Redesigning a minibinder against a cupin barrel protein

The target is a Cupin 2 conserved barrel domain protein from Eubacteriales.

Target sequence: MSIDKWTKVNNELIGENADMFIISSENITVSKFEFRETIDLSTHSHKNEQTTIVVEGEMTIKFGTIEKKMSAGDACIIPANVPHCAKISKVPFKSYDIFHPIREDFTNKIGK

Starting minibinder sequence: MKELASKKIAANPDRYTILKIFKKDDGYYLFVIHVFKDGTKFSISLDDLDEEDIKVLLEIARQ

Co-folded model of the target and the binder:
Amino acid sequence: MSIDKWTKVNNELIGENADMFIISSENITVSKFEFRETIDLSTHSHKNEQTTIVVEGEMTIKFGTIEKKMSAGDACIIPANVPHCAKISKVPFKSYDIFHPIREDFTNKIGK
Amino acid sequence: MKELASKKIAANPDRYTILKIFKKDDGYYLFVIHVFKDGTKFSISLDDLDEEDIKVLLEIARQ
């Protein structure tokens, strides 16, 4: 399923203090996250490899033995199926998250 | 269309993501290319990006 313009999708993990928008090809989903308030994001995992690129604000992400503080210009890759959590510590916060394979849990929420 | 910048983001030497930023007539494209060790590639193109986000992405790619 292809989604070729930024489409807002509800994401229960991020709550009401943020918005998530996605674009998706058949192979890659990209999420744009925008946080207006600081928050602790609960530990979760997914089969999708995730590349996170921070463009504004500050986040600390934890997975495996890694704890990395990230601000504008920083990026990391979270391997598939690895549990990870994050703290959004400086707002406004904005990141692009790139997933492969596509996040079907996100794309399935569009069009219903 | 003119490539302005390119940046490789790697978790390990076997797999990496390339960000490429291109100038087009009315704005910018960001290409995201995910490359596997066996040469397999998947890509997506993004347009309609905020100008402030493009500025940060260009700074990333120049470093």

All structures and changes in binding described here were predicted, and none was measured.

Trial 1 changed the binder with A11L and L57F, and the result was superior to the starting design by the score. L11, in the first strand, lay against the target's I77, as alanine had. In the binder's helix, L57 had only grazed the target's I53 and V55, whereas F57 packed against I53 and Y96. A larger nonpolar side chain can fill space that a smaller one leaves empty, which may explain the gain, although the two changes were not tested apart. Both were carried forward.

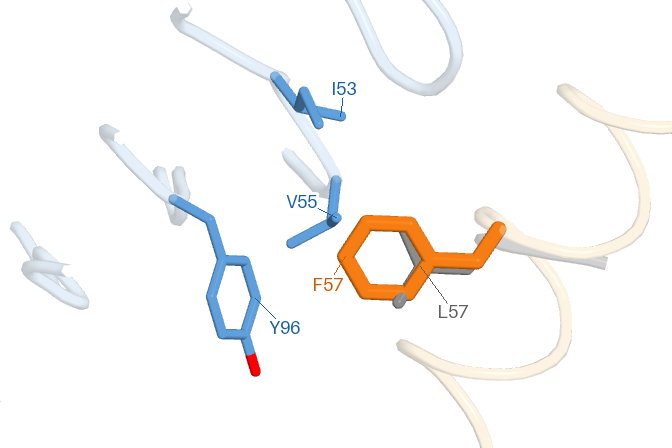
L57F beside the target's I53, V55 and Y96, with the old side chain in gray, the new one in orange and target residues in blue. Dashes in these pictures mark polar contacts in a single prediction; the description keeps to bonds found in a majority of the models.

Trial 2 combined H34Q, F42Q and D48E and was level with the best design so far by the score. Q34 in the third strand and Q42 in the fourth each lost contact with the target's H100, but both still touched its I28, and Q42 also kept its N27. Loop residue 48 remained at the fringe, near the target's W6. The two rings against H100 therefore seemed dispensable in this design. None of the changes was kept.

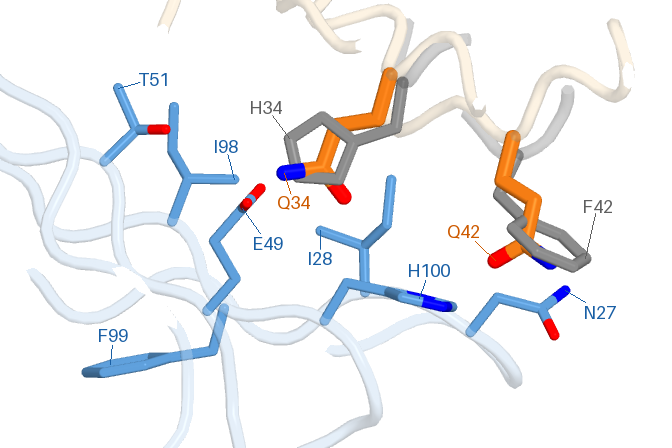
H34Q and F42Q with target residues including N27, I28, E49 and H100.

In trial 3, R15H, F42Y and I60M gave a design that was superior by the score. In the second strand, H15 replaced arginine's salt bridge to the target's E49 with a hydrogen bond and packing against the same residue. Y42 kept phenylalanine's neighbors, the target's N27, I28 and H100. In the helix, the longer, flexible M60 reached the target's I53 as well as its G73. The binder's I9 also gained contacts with the target's T51, I53 and A75, while its H34 left I28. Fuller packing around I53 is a plausible reason for the improvement, but no single change can be credited. All three were carried forward.

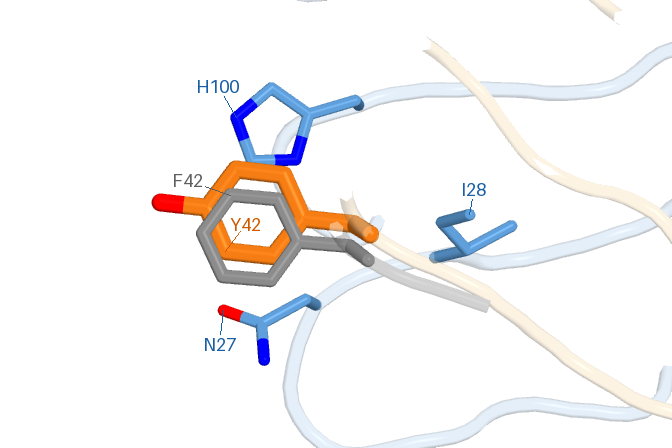
F42Y next to the target's N27, I28 and H100.

Trial 4 introduced L19D and M60E, and by the score it was far inferior. No reliable model of the complex emerged, so there were no new contacts to examine. The binder's L19, in the second strand, and M60 had both rested on the target's I53. Carboxylates are costly to remove from water, and placing two by this nonpolar residue probably disfavored the interface. The changes were discarded.

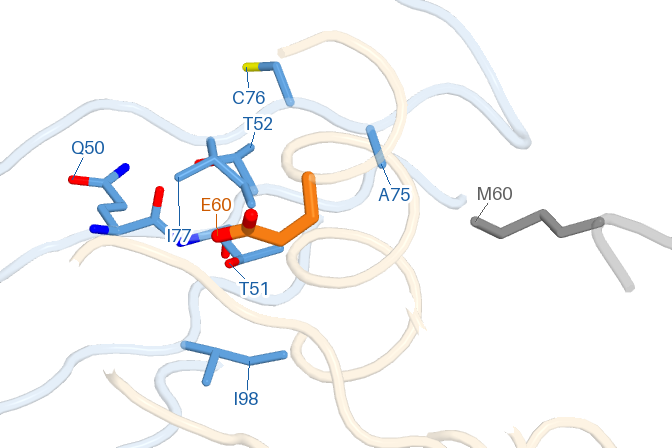
M60E, laid onto the earlier design's pose, with target residues including T51, A75, C76 and I77.

The changes in trial 5, I44E and D47E, were inferior by the score. The binder's I44, in the fourth strand, had nestled among the target's I23, S24, S25, I28 and V30. Glutamate formed a hydrogen bond to S25 and still touched I28, but lost the other three. In the adjoining binder loop, residue 47 gave up a backbone hydrogen bond to the target's W6, and the binder's L46 lost contact with W6 too. One new polar bond apparently could not repay the lost packing, and neither change was kept.

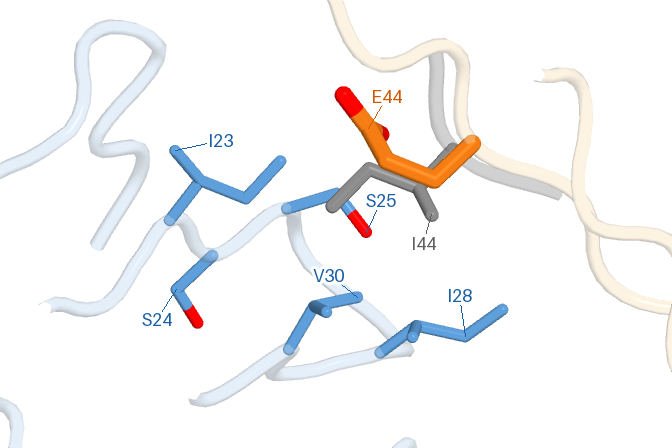
I44E among the target's I23, S24, S25, I28 and V30.

Trial 6 tested V32I with Y42K and came out about equal by the score. I32, in the third strand, leaned on the target's I98 just as valine had. K42 lost the target's I28 but stayed against its N27 and H100, perhaps because the methylene groups of lysine can pack while its charge stays in water. As in trial 2, position 42 seemed not to need a ring. The best design so far was unchanged.

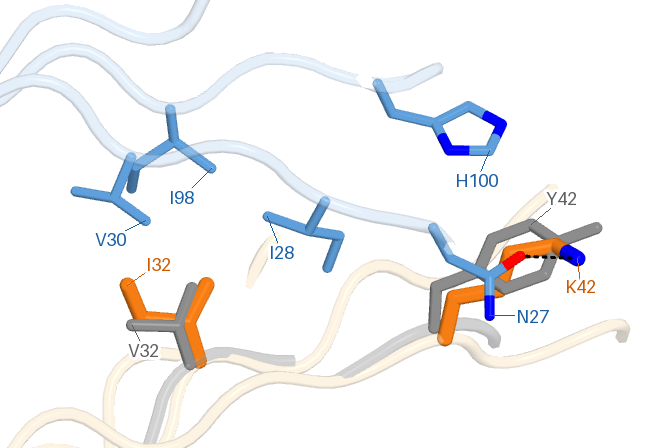
Y42K and V32I with the target's N27, I28, V30, I98 and H100.

Trial 7, with L46Y and D53E, proved far inferior by the score. In the fourth strand, Y46 kept leucine's contacts with the target's W6 and I23 but exchanged V30 for Y96. In the helix, E53 retained aspartate's salt bridge to the target's K94 and hydrogen bond to its Y96. Elsewhere, despite some new contacts, the hydrogen bonds from the binder's T17 to the target's T51 and from the binder's D47 backbone to W6 disappeared. The two larger side chains may have pushed the binder out of its fit, although their own contacts hardly explain so large a drop. Both were discarded.

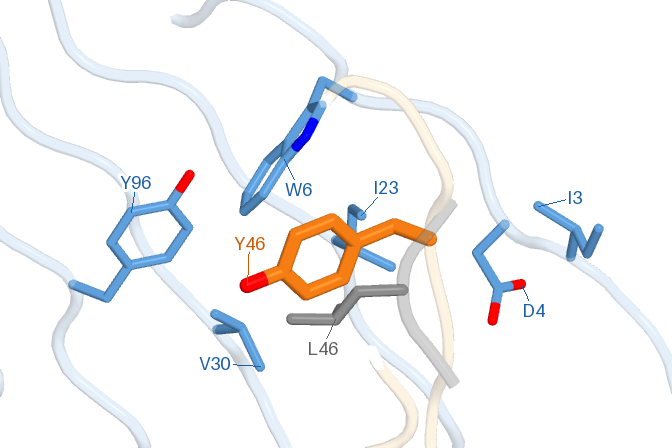
L46Y with target residues including W6, I23, V30 and Y96.

For trial 8 the changes were F36Y and M60E, which left the score about where it had been. Y36, in the third strand, still packed against the target's H100 and added a hydrogen bond to it. E60 touched the target's G73 but no longer its I53. Neither change was kept. Since M60E was tolerated here, L19D became the likelier cause of the loss in trial 4, though F36Y could have masked some cost.

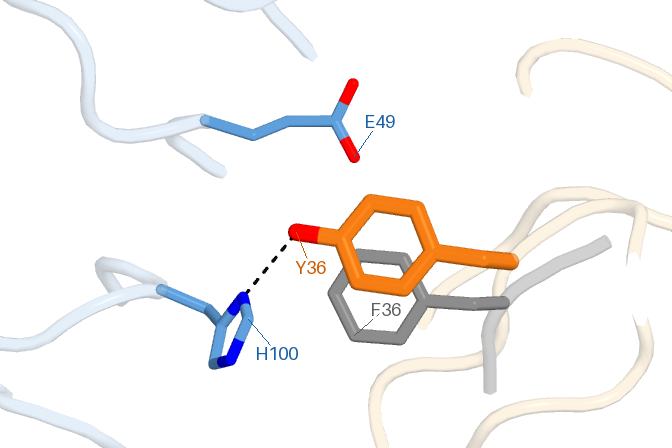
F36Y beside the target's E49 and H100.

Trial 9 brought together Y42L, I44A and F57V, and the design was far inferior by the score. Of their former target partners, L42 held only H100 and A44 only I28, while V57 had no lasting contact where phenylalanine had met I53, V55 and Y96. All three new side chains were nonpolar but smaller, which suggests that hydrophobic character is of little use without the reach to fill the space. The loss could not be divided among them, and all were dropped.

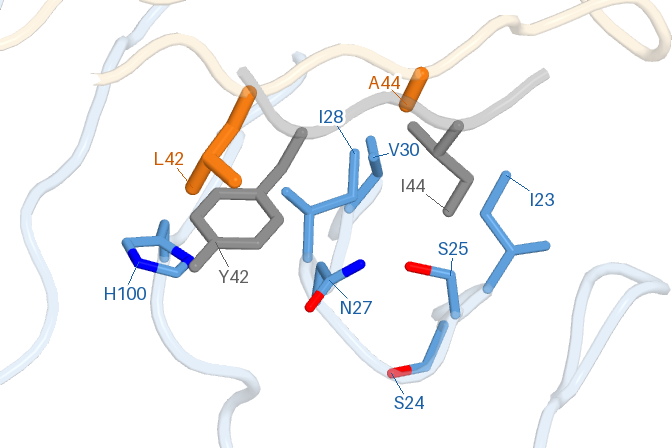
I44A and Y42L with target residues including I23, N27, I28, V30 and H100.

In trial 10, A10I and L19I made no real difference by the score. Position 10, in the first strand, only brushed the target's I77 with either side chain. I19 packed against the target's I53 as leucine had, so a nonpolar residue of the same size seemed an adequate substitute. The best design so far stood.

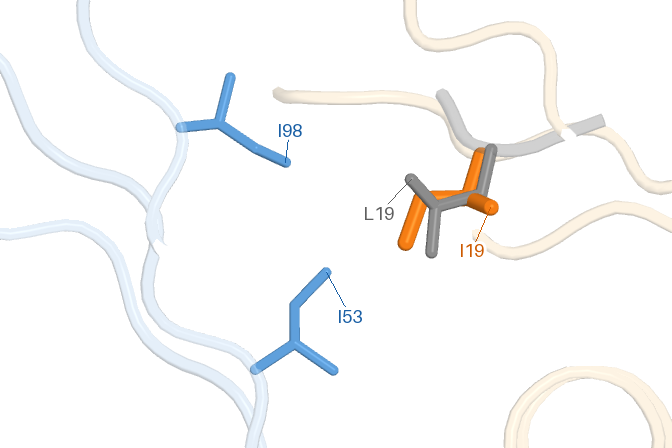
L19I near the target's I53 and I98.

Trial 11 paired I44N with D50Q and was far inferior by the score. N44 made a hydrogen bond to the backbone of the target's I28 and stayed against S25, but lost I23, S24 and V30, much as glutamate had. In the binder's loop, Q50 removed a like-charge encounter with the target's E34, yet also reduced the salt bridge with the target's K94 to a hydrogen bond. Lost nonpolar packing and the lost ion pair could each have contributed. Neither change was retained.

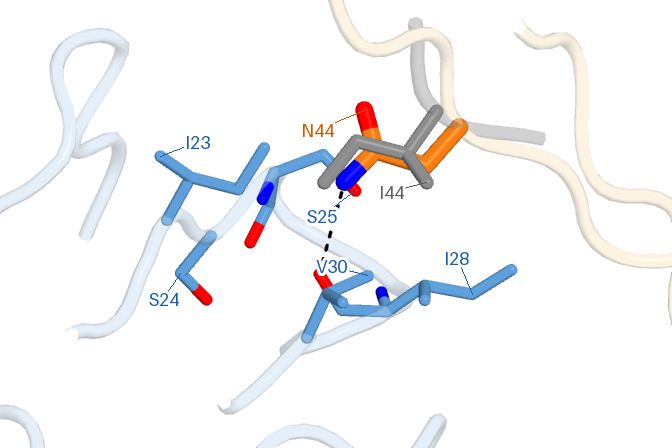
I44N among the target's I23, S24, S25, I28 and V30.

With L19K and V56N, trial 12 was far inferior by the score, and the binder could not be placed on the target with confidence. L19 had covered the target's I53, and V56, in the helix, its V55 and A72. Both changes put polar groups where hydrocarbon had met hydrocarbon. Read alongside trial 4, this suggested that position 19 disfavors a charge of either sign, although V56N may have shared the blame. The pair was discarded.

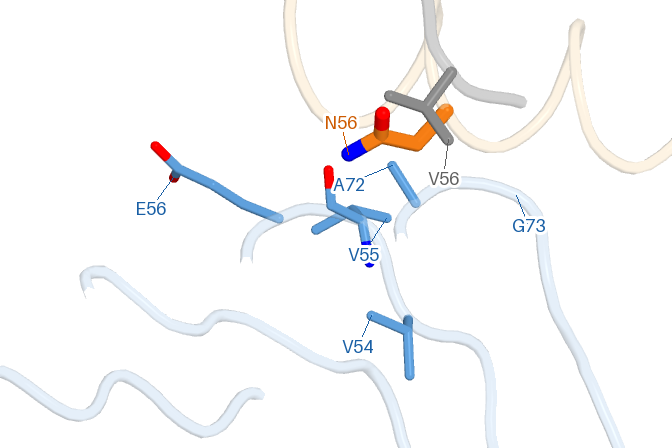
V56N, laid onto the earlier design's pose, with target residues including V55, A72 and G73.

Trial 13 made the changes H34E and L49V, and the result was far superior by the score. The binder's H34 had formed a hydrogen bond to the target's E49, whereas glutamate there had no persistent contact. In the binder's loop, L49 had packed against the target's W6 and Y96, and valine only skimmed Y96. These local losses do not explain the gain. The third strand, however, met the target differently: the binder's I33 took over the target's I98 from V32, V35 reached the target's I28, and F36 left the target's H100. The strand may have settled into a better fit, but that is an inference. Both changes were carried forward.

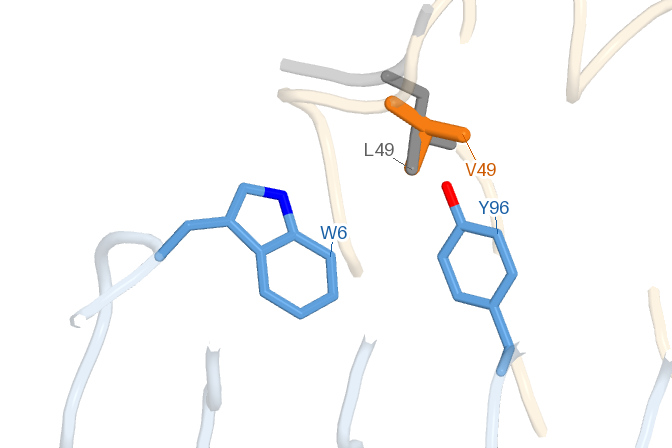
L49V beside the target's W6 and Y96.

Trial 14 tried I44Y and D53G, which were far inferior by the score. The prediction gave no dependable arrangement of the two chains. Tyrosine may have been too bulky for the site isoleucine had filled between the target's I23, I28 and V30. Glycine removed the side chain that had bonded to the target's K94 and Y96, and it also tends to destabilize helices. Either change could have been responsible, and neither was kept.

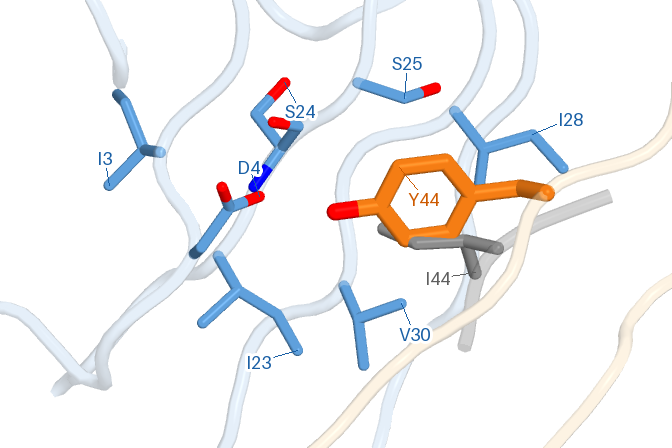
I44Y with target residues including I23, S25, I28 and V30.

In trial 15, the combination of I33V, K37R and F57Y was inferior by the score. V33 still touched the target's I98, R37 remained peripheral near its H100, and Y57 kept phenylalanine's contacts with its I53, V55 and Y96. The binder's I9 lost the target's I53, while other residues gained contacts. Burying a hydroxyl at 57 or trimming a carbon at 33 might have carried a cost, but the contacts gave no clear answer. The best design so far remained in place.

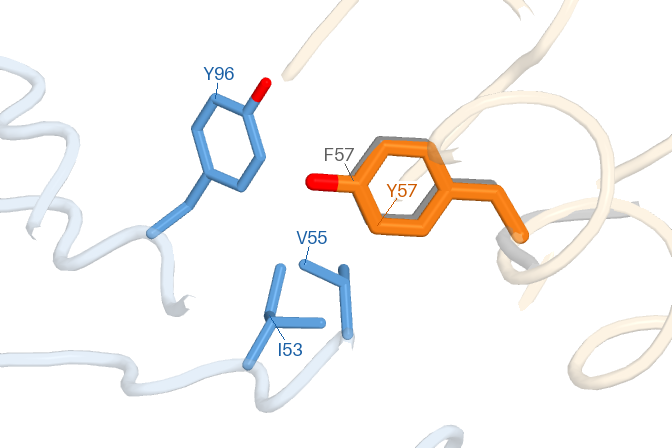
F57Y against the target's I53, V55 and Y96.

Trial 16 combined L19W with I44L and was far inferior by the score. W19 touched the target's I98 in addition to its I53, and L44 kept all of isoleucine's partners. Nearby, however, the binder's I9, L11 and H15 lost packing against the target's C76, P79 and E49, respectively, and the binder's E34 came close to the like-charged E49. The large indole may have displaced the surrounding strands, though the different branching of leucine could also have mattered. The changes were discarded.

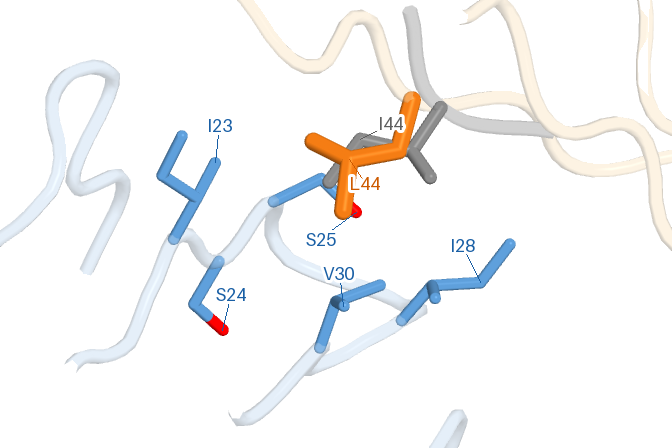
I44L among the target's I23, S24, S25, I28 and V30.

The best design overall came from trial 13. It carried A11L, R15H, H34E, F42Y, L49V, L57F and I60M, had a confidently predicted interface, and was far superior to the starting design by the score.

Final sequence: MKELASKKIALNPDHYTILKIFKKDDGYYLFVIEVFKDGTKYSISLDDVDEEDIKVFLEMARQ

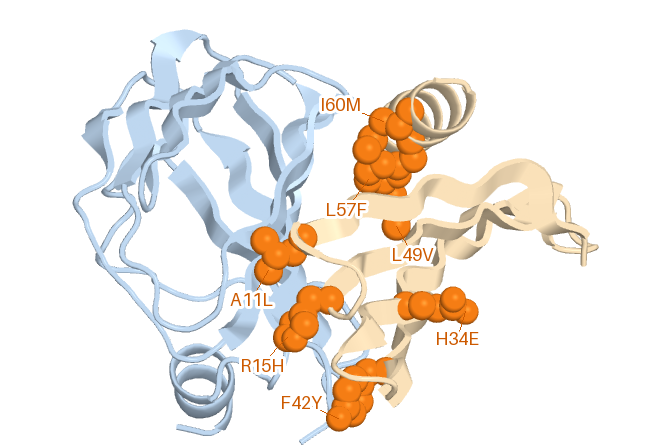
The whole final complex, with the target in pale blue, the binder in pale orange and side chains that differ from the start as orange spheres.

For this target, the predictions favor well-fitted nonpolar side chains over two patches. The target's I53, V55, I77 and Y96 were covered by the binder's I9, L11, L19, V56, F57 and M60. Here the favored choices were leucine or isoleucine at 19 and phenylalanine at 57, while 60 was more forgiving. The target's W6, I23, I28 and V30 were covered by the binder's V35, I44 and L46, with I33 nearby on the target's I98. Every design that replaced I44 was inferior, although each carried other changes too. Binder position 42 accepted aromatic or long polar side chains.

The predictions also favor keeping the polar contacts around these patches: the binder's D50 and D53 with the target's K94, D53 with its Y96, H15 with its E49, and T17 with its T51. Glutamate at binder position 34 and valine at 49 were favored as a pair, for reasons that remained uncertain. The predictions argue against charge at 19, polar or small residues at 44, bulky rings at 19, 44 or 46, and trading nonpolar packing for an extra hydrogen bond.